The starting design was a 116-residue nanobody modelled against a colicin D immunity protein domain-containing protein from Sphingobacterium, possibly just one domain of it. Its CDR3 lay against the target's helices, while CDR1 and CDR2 reached along a neighbouring stretch rich in loops and acidic residues. Every structure and outcome here is a computational prediction, and none came from an assay.

Target: MTKGSTNTENTNFQKYLDLIRGFLSKEITSSVFETRFLQLRREDSQWMKSFSDHKGYRILDTLFLDVDEYVPDELYDLRDQFNINESELRKRLSAHLILLEQILL

Starting nanobody: EVQLVESGGGLVQAGGSLRLSCAASGSLSGIKYMGWYRQAPGKQRVVVASITSGGIIFYSNSVKGRFTISRDNAKNTVYLQMNSLKPEDTAVYYCWLRKRGYPPYWGQGTQVTVSS

Predicted complex (target, then binder):
């Protein structure tokens, strides 16, 4: 569908990928990535529809749970049941970016 | 929506003490962390202290032993007792809160100035 009538449908998926790429390439820091990625999710009014209709959004949902559990290394504590540090976050994002790029193909 | 209101900043001589408070209000379900960051002139904002919903506490090395963070869960308020203050502690202190599913919330900041 090329009606591209709404920035939200086309722009948001690409915006998520651009953030992931920027973080993995170290163009942006983990703090900036965390903030922007979570904010984009909260502002995505089409999320529920996209989640139902688009395989990429199911992968993105997994990543939001990971980013939501991320803490900076200074605050990382093994006693917290679900902490994800920067090293683990990068591993998960790298693996999932491969999957997201396959969906684009 | 979450609002964070800091209070307790001011001017103090080296060796003195201040107590900061941060009251959180609004939609407060799912709090993971509350705490304090500071930003000295010309520098990036850095963590000072934090406390998890489970009571696990972190202090940066520069304040360990001098600052104490505590929380009143019934009031959704976090406190920072700052003792033995040094000129290097001069900064704007920001209250900070992370809750599930949302990016960090920040207060407007309160100035702490420590004169030599």
């Amino acid at each position: 569908m090329t009606k591209g009538s709404t920035n939200t449908e086309n722009t948001n998926f690409q915006k998520y990928l651009d953030l992931i790429r920027g973080f993995l390439s170290k163009e942006i820091t983990s703090s900036v990535f965390e903030t922007r990625f979570l904010q984009l999710r909260r502002e995505d009014s089409q999320w529920m529809k996209s989640f139902s209709d688009h395989k990429g959004y199911r992968i993105l949902d997994t990543l939001f749970l990971d980013v939501d559990e991320y803490v900076p290394d200074e605050l990382y504590d093994l006693r917290d049941q679900f902490n994800i540090n920067e090293s683990e976050l990068r591993k998960r994002l790298s693996a999932h970016l491969i999957l997201l790029e396959q969906i684009l193909l | 929506e979450v609002q964070l209101v800091e209070s307790g900043g001011g001017l103090v001589q080296a060796g003195g003490s201040l107590r900061l408070s941060c009251a959180a209000s609004g939609s407060l379900s799912g709090i993971k962390y509350m705490g304090w960051y500071r930003q000295a002139p010309g520098k990036q904002r850095v963590v000072v202290a934090s406390i998890t919903s489970g009571g696990i506490i972190f202090y940066s090395n520069s304040v360990k032993g001098r600052f104490t963070i505590s929380r009143d869960n019934a009031k959704n308020t976090v406190y920072l007792q700052m003792n033995s203050l040094k000129p290097e502690d001069t900064a704007v202190y920001y209250c900070w809160l992370r809750k599930r599913g949302y990016p960090p919330y920040w207060g407007q900041g309160t100035q702490v100035t420590v004169s030599s």

Numbering ran sequentially along each chain, with no antibody scheme. In CDR1, Lys32 formed a salt bridge with target Glu69 and a hydrogen bond to the Asp68 backbone, while Tyr33 rested on target Val71 and bonded to Asn83. CDR2 set Ile56 against target Asp77 and Arg79, and Phe58 against target Glu74 and Leu75. Framework Val47 also touched target Glu74.

In CDR3, Trp96 covered target Leu75, Arg98 paired with target Glu34 and Asp68, and Arg100 with target Glu69. The Gly101 backbone bonded to target Asp68, Tyr102 engaged target Arg42, and Pro103 lay on target Thr35, Leu38 and Gln39. Each mutant was made from the best design so far, the incumbent, and compared with it.

The p.Phe58His mutant was predicted to underperform the incumbent in binding the target. Phe58 had spanned target Glu74 and Leu75, whereas the histidine mutant could not be placed with confidence. A smaller, more polar ring may have covered the leucine less well in this arrangement of the interface.

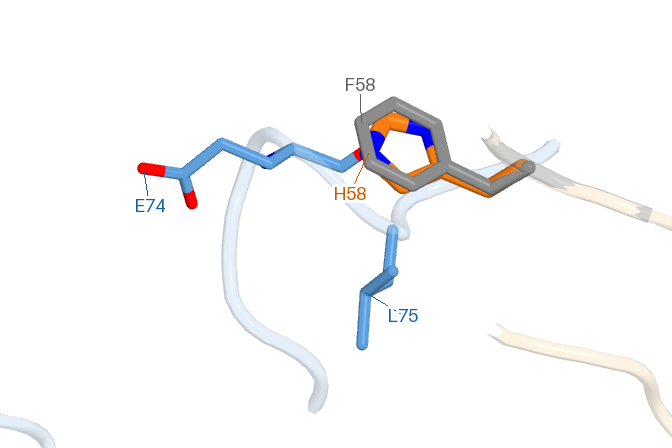
p.Phe58His overlaid on the incumbent's pose near target Glu74 and Leu75, with the old side chain gray, the new one orange and target residues blue. In every panel, a dashed line is a polar contact in that particular model; only those that persist from model to model count as bonds in the text.

In all likelihood, p.Tyr33Leu/p.Ser50Leu left the binder holding the target far less tightly, and the model settled on no reliable pose. Leucine at 33 removed both the ring that met target Val71 and the hydroxyl available to Asn83. In CDR2, a bulkier side chain replaced Ser50, which had only grazed target Leu75. Either change could have been responsible.

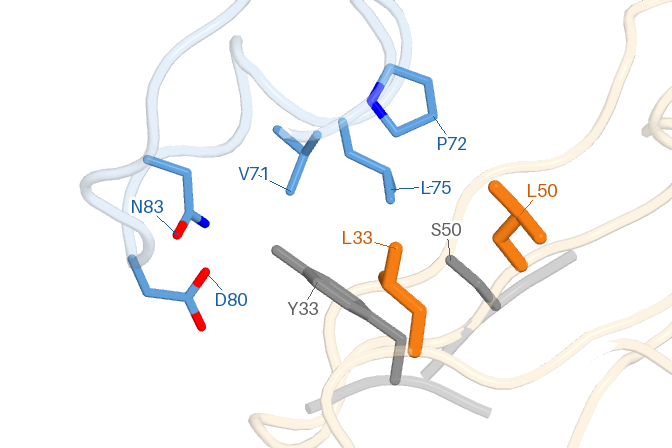
p.Tyr33Leu/p.Ser50Leu near target Val71, Pro72, Leu75, Asp80 and Asn83.

Predicted affinity following p.Tyr102Trp/p.Pro103Leu fell sharply relative to the incumbent. Tyr102 had both lain against and hydrogen-bonded to target Arg42, and Pro103 had fitted onto the helix bearing Thr35, Leu38 and Gln39. No dependable complex emerged. Enlarging both residues while releasing proline's backbone constraint may have spoiled the fit of CDR3.

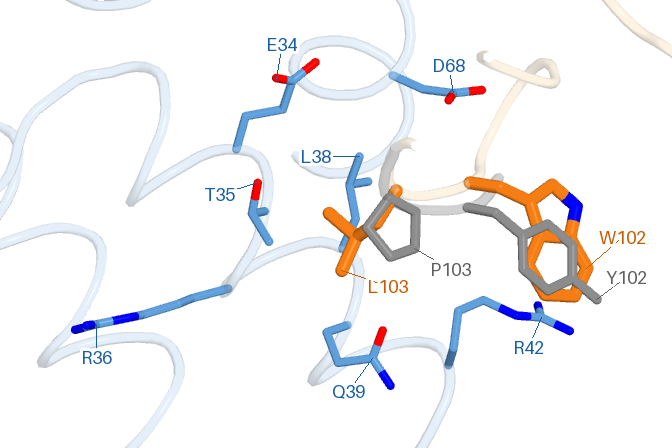
p.Tyr102Trp/p.Pro103Leu overlaid on the incumbent's pose near target Thr35, Leu38, Gln39 and Arg42.

Carrying p.Ile56Thr/p.Pro103Asn, the binder fell far short of the incumbent in predicted binding, and its placement was uncertain. Threonine shortened the side chain that had touched target Asp77 and Arg79. Asparagine put a flexible, polar residue where proline had met target Leu38, a plausible cost, though the two effects could not be separated.

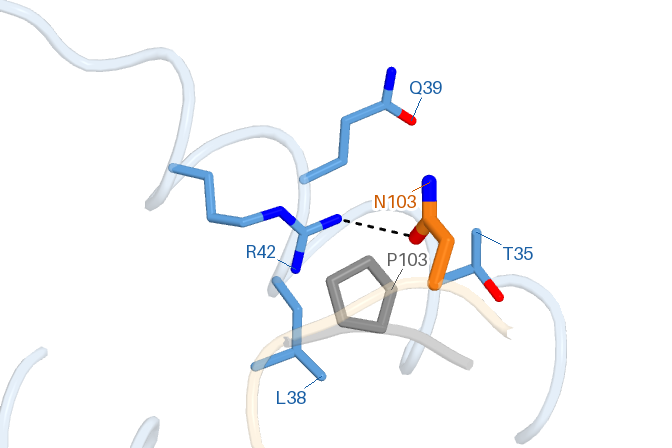
p.Pro103Asn near target Thr35, Leu38, Gln39 and Arg42.

With p.Tyr33Arg/p.Tyr102Thr, the binder probably gripped the target much less tightly. The aromatic rings against target Val71 and Arg42 were both removed, and no trustworthy pose remained. Neither a long charged chain nor a short branched one offers the flat face that tyrosine had presented.

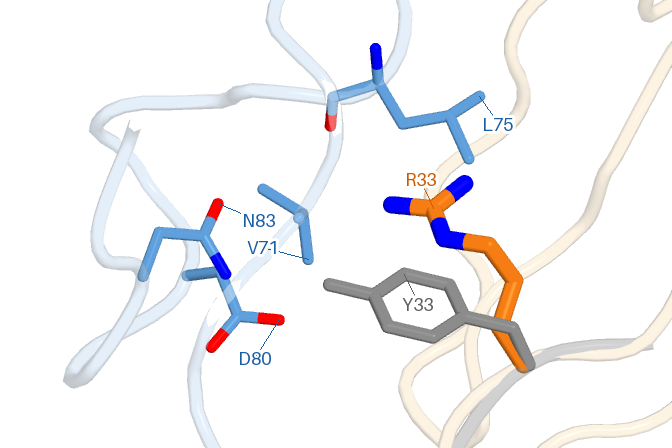
p.Tyr33Arg overlaid on the incumbent's pose near target Val71, Leu75, Asp80 and Asn83.

After p.Thr52Lys/p.Pro103Leu, computed affinity dropped steeply from the incumbent's, with no well-defined binding position. Thr52 in CDR2 had made no consistent target contact, while Pro103 had sat directly on the helix. Another failed replacement of the proline suggested that it mattered, although the added bulk and charge of lysine could also have hurt.

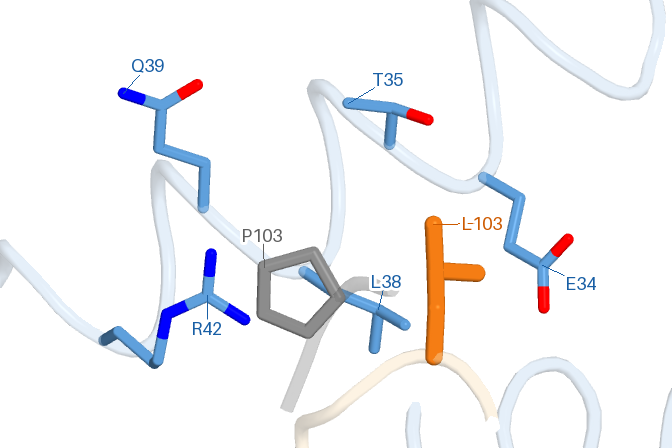
p.Pro103Leu near target Glu34, Thr35, Leu38, Gln39 and Arg42.

The p.Tyr33Phe/p.Phe58Tyr mutant was predicted to bind far worse than the incumbent. Both rings were kept, but a hydroxyl was removed beside target Asn83 and added near target Glu74 and Leu75. Even this conservative exchange left the docking unresolved. A lost hydrogen bond at 33 or crowding at 58 could have accounted for it.

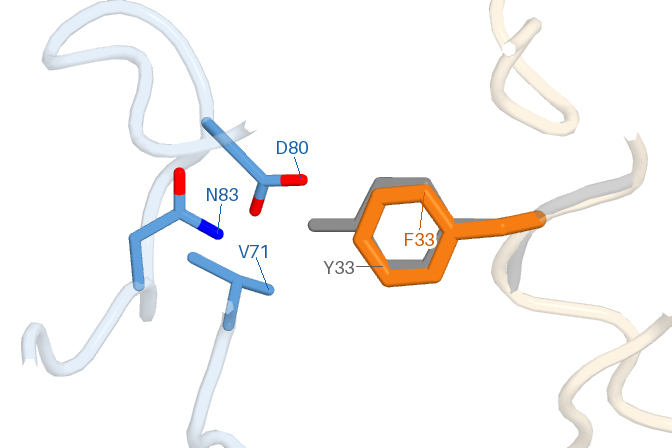
p.Tyr33Phe overlaid on the incumbent's pose near target Val71, Asp80 and Asn83.

Most likely, p.Ile56Asn/p.Tyr102Glu left the binder much more loosely attached, and no convincing pose was found. Asparagine replaced the branched side chain beside target Asp77 and Arg79. Glutamate could in principle have paired with target Arg42, but it sacrificed the ring and brought negative charge to a largely acidic site.

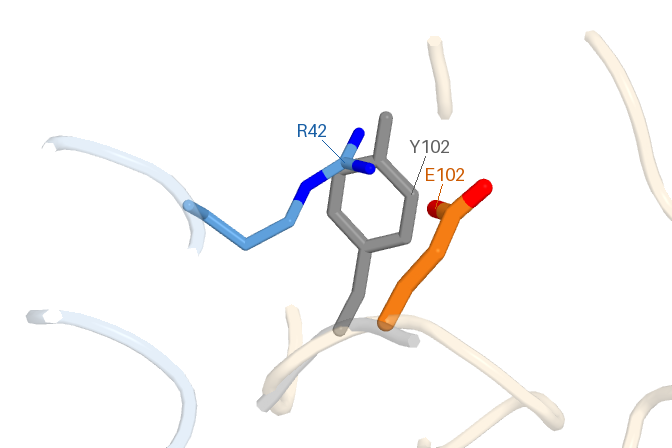
p.Tyr102Glu beside target Arg42.

Following p.Tyr102Gln, predicted affinity decreased greatly against the incumbent, and the complex again became uncertain. This mutation isolated position 102. Glutamine can form hydrogen bonds, so the loss suggested that target Arg42 needed more than a polar partner, probably an aromatic face to lie against.

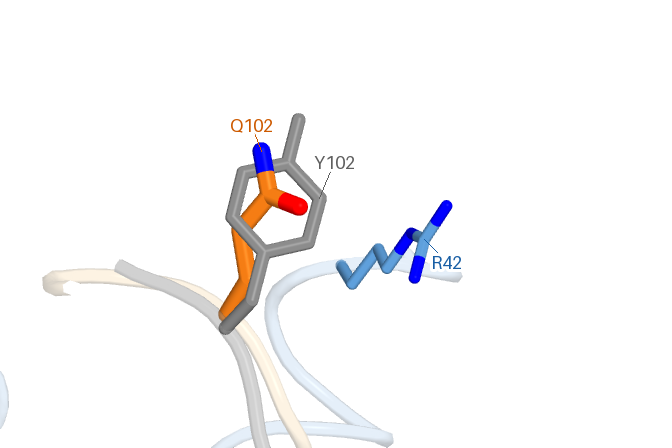
p.Tyr102Gln beside target Arg42.

The binder carrying p.Trp96Lys/p.Gly101Gln far outperformed the incumbent in predicted binding and took its place. Trp96 had rested on target Leu75, but Lys96 made no lasting contact. Gln101 kept the backbone hydrogen bond to target Asp68 and added one to Arg42. Binder Tyr33 now reached target Pro72 and Leu75, and Ser50 also packed against Leu75, while Phe58 left that leucine and Ile56 left target Arg79.

Removing the bulky tryptophan may have let the target settle differently against the binder, and glutamine may have steadied CDR3 by restricting a backbone that glycine had left flexible. Neither mutation was tested alone.

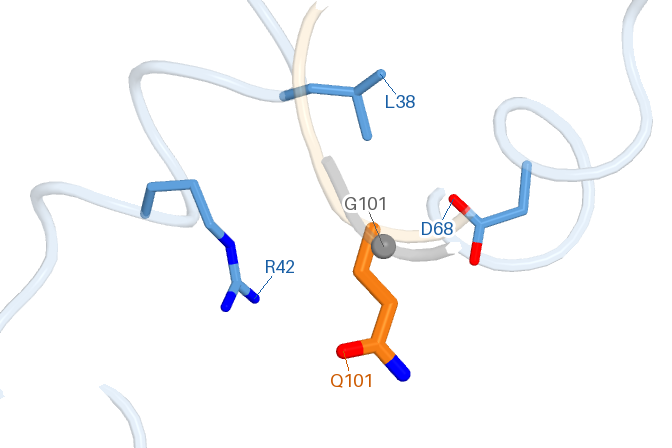
p.Gly101Gln near target Leu38, Arg42 and Asp68.

Adding p.Phe58His/p.Arg98Met probably left the binder holding the target more tightly, and this mutant became the incumbent. His58 touched target Glu74 as Phe58 had. Arg98 had been salt-bridged to target Glu34 and bonded to the Val67 backbone, whereas Met98 simply lay against Glu34. Binder Lys32 took over both polar interactions and also packed against target Asp68, while Pro103 lost contact with target Thr35.

A neutral residue at 98 may have cleared the way for the lysine. Histidine at 58 had been unfavourable earlier, but that position no longer covered target Leu75, which may have made it tolerable. Its own contribution remained unknown.

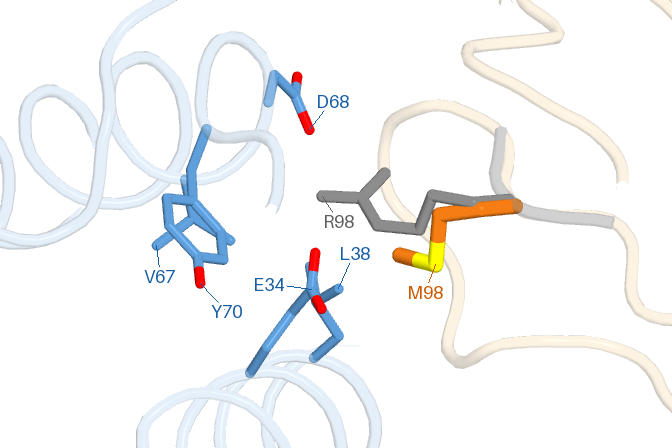
p.Arg98Met near target Glu34, Leu38, Val67, Asp68 and Tyr70.

Modelled affinity after p.His58Arg decreased sharply relative to the incumbent. Arginine kept histidine's contact with target Glu74, reached Leu75 and formed a salt bridge with Asp77, while binder Thr52 lost its contact with Leu75. The long side chain may have disturbed the seating of CDR2, but the contacts did not readily explain so large a loss.

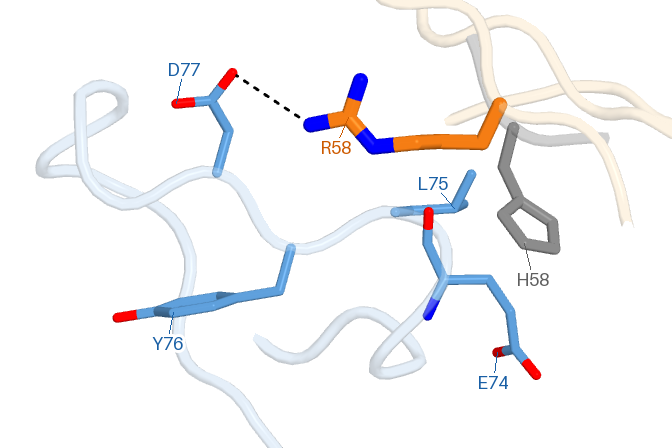
p.His58Arg near target Glu74, Leu75, Tyr76 and Asp77.

The p.Tyr33Arg mutant was expected to underperform the incumbent by a wide margin. Tyr33 had been lying on target Pro72 and Leu75, and with arginine no credible pose was obtained. Despite the acidic surroundings, this patch was nonpolar and presumably ill suited to a charged group.

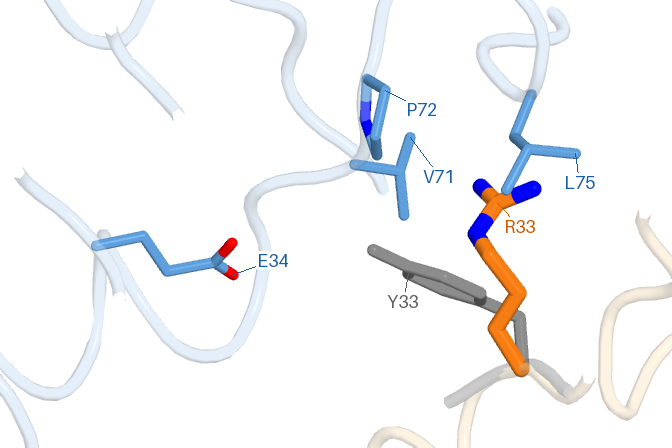
p.Tyr33Arg overlaid on the incumbent's pose near target Glu34, Val71, Pro72 and Leu75.

On its own, p.Ile56Thr probably left the binder more tightly bound, and it was carried into the new incumbent. Ile56 had only leaned on target Asp77. Threonine kept that contact, touched Leu75 and hydrogen-bonded to Asp80. Nearby, binder Thr52 gained a bond to target Asp80 and contact with Phe82, and Ser53 bonded to target Gln81.

A smaller side chain with a hydroxyl seemed to let CDR2 close onto this acidic loop. The result also cast suspicion on p.Pro103Asn in the earlier pairing, though the background had since changed.

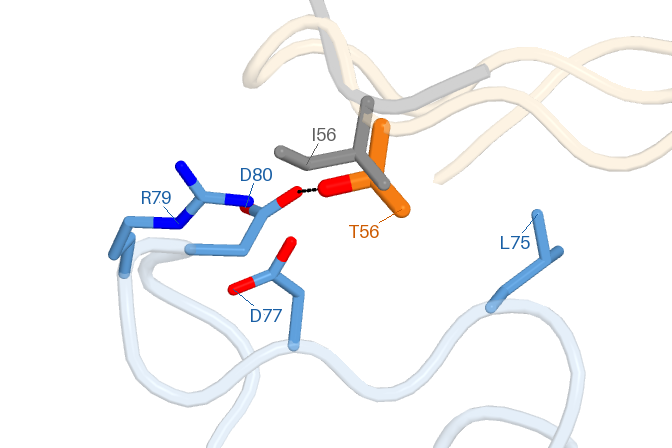
p.Ile56Thr near target Leu75, Asp77, Arg79 and Asp80.

With p.Tyr33Leu, predicted affinity fell far below the incumbent's. Tyrosine had spread across target Val71, Pro72 and Leu75, and the leucine mutant had no reliable placement. Hydrophobicity alone was apparently insufficient. The patch seemed to need tyrosine's shape and reach, and perhaps its hydroxyl, given the earlier mutant containing phenylalanine.

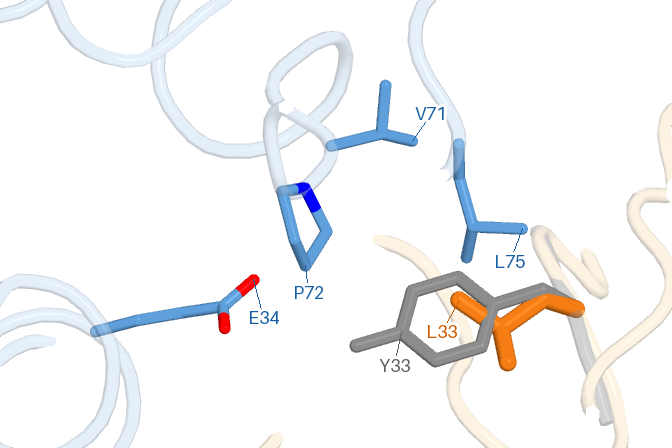
p.Tyr33Leu overlaid on the incumbent's pose near target Glu34, Val71, Pro72 and Leu75.

Bearing p.Thr56Ser/p.Tyr102Trp, the binder trailed the incumbent in predicted binding. Ser56 hydrogen-bonded to target Asp77 and Asp80 but lacked threonine's packing against Leu75 and Asp77, and binder Thr52 lost target Phe82. Trp102 lay on target Arg42 as tyrosine had. The missing methyl group at 56 was a plausible cause, though a cost from tryptophan could not be excluded.

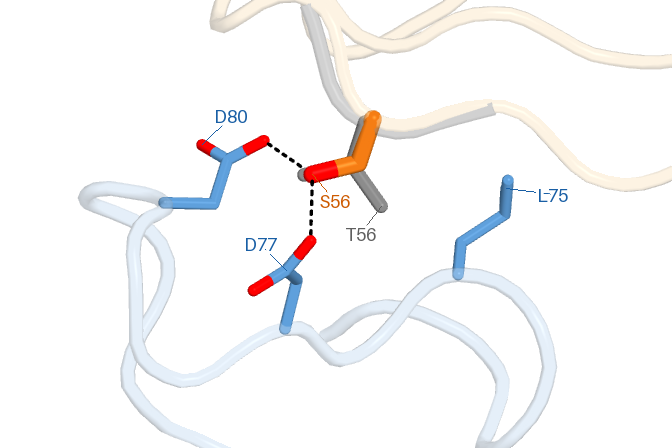
p.Thr56Ser near target Leu75, Asp77 and Asp80.

The best design overall was p.Ile56Thr/p.Phe58His/p.Trp96Lys/p.Arg98Met/p.Gly101Gln. It was predicted to bind far better than the start, through a confidently modelled interface.

Final nanobody: EVQLVESGGGLVQAGGSLRLSCAASGSLSGIKYMGWYRQAPGKQRVVVASITSGGTIHYSNSVKGRFTISRDNAKNTVYLQMNSLKPEDTAVYYCKLMKRQYPPYWGQGTQVTVSS

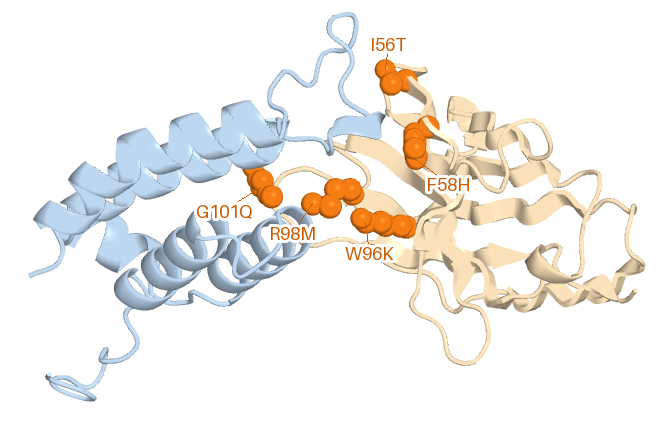
The final complex, with the target pale blue, the binder pale orange and side chains that differ from the start as orange spheres.

The predictions favoured a binder that met each part of this target with matching chemistry. Tyrosine at 33 suited the nonpolar target patch of Val71, Pro72 and Leu75. Small hydroxyl-bearing residues at 52, 53 and 56 suited the target loop around Asp80 and Gln81, with threonine at 56 offering both a hydrogen bond and packing. Positive charge was well placed at Lys32, facing target Glu34 and nearby backbone, and at Arg100, facing target Glu69. Along the helix, the models favoured an aromatic ring at 102 against target Arg42 and proline at 103 against target Leu38 and Gln39. Lys96 with Gln101, and His58 with Met98, were supported only as pairs.

The predictions argued against replacing Tyr33, removing the ring at 102 or exchanging Pro103, although the proline was never changed alone. They also discouraged adding arginine merely because the target was acidic: it fared badly at 33, and at 58 even a new salt bridge came with much weaker predicted binding.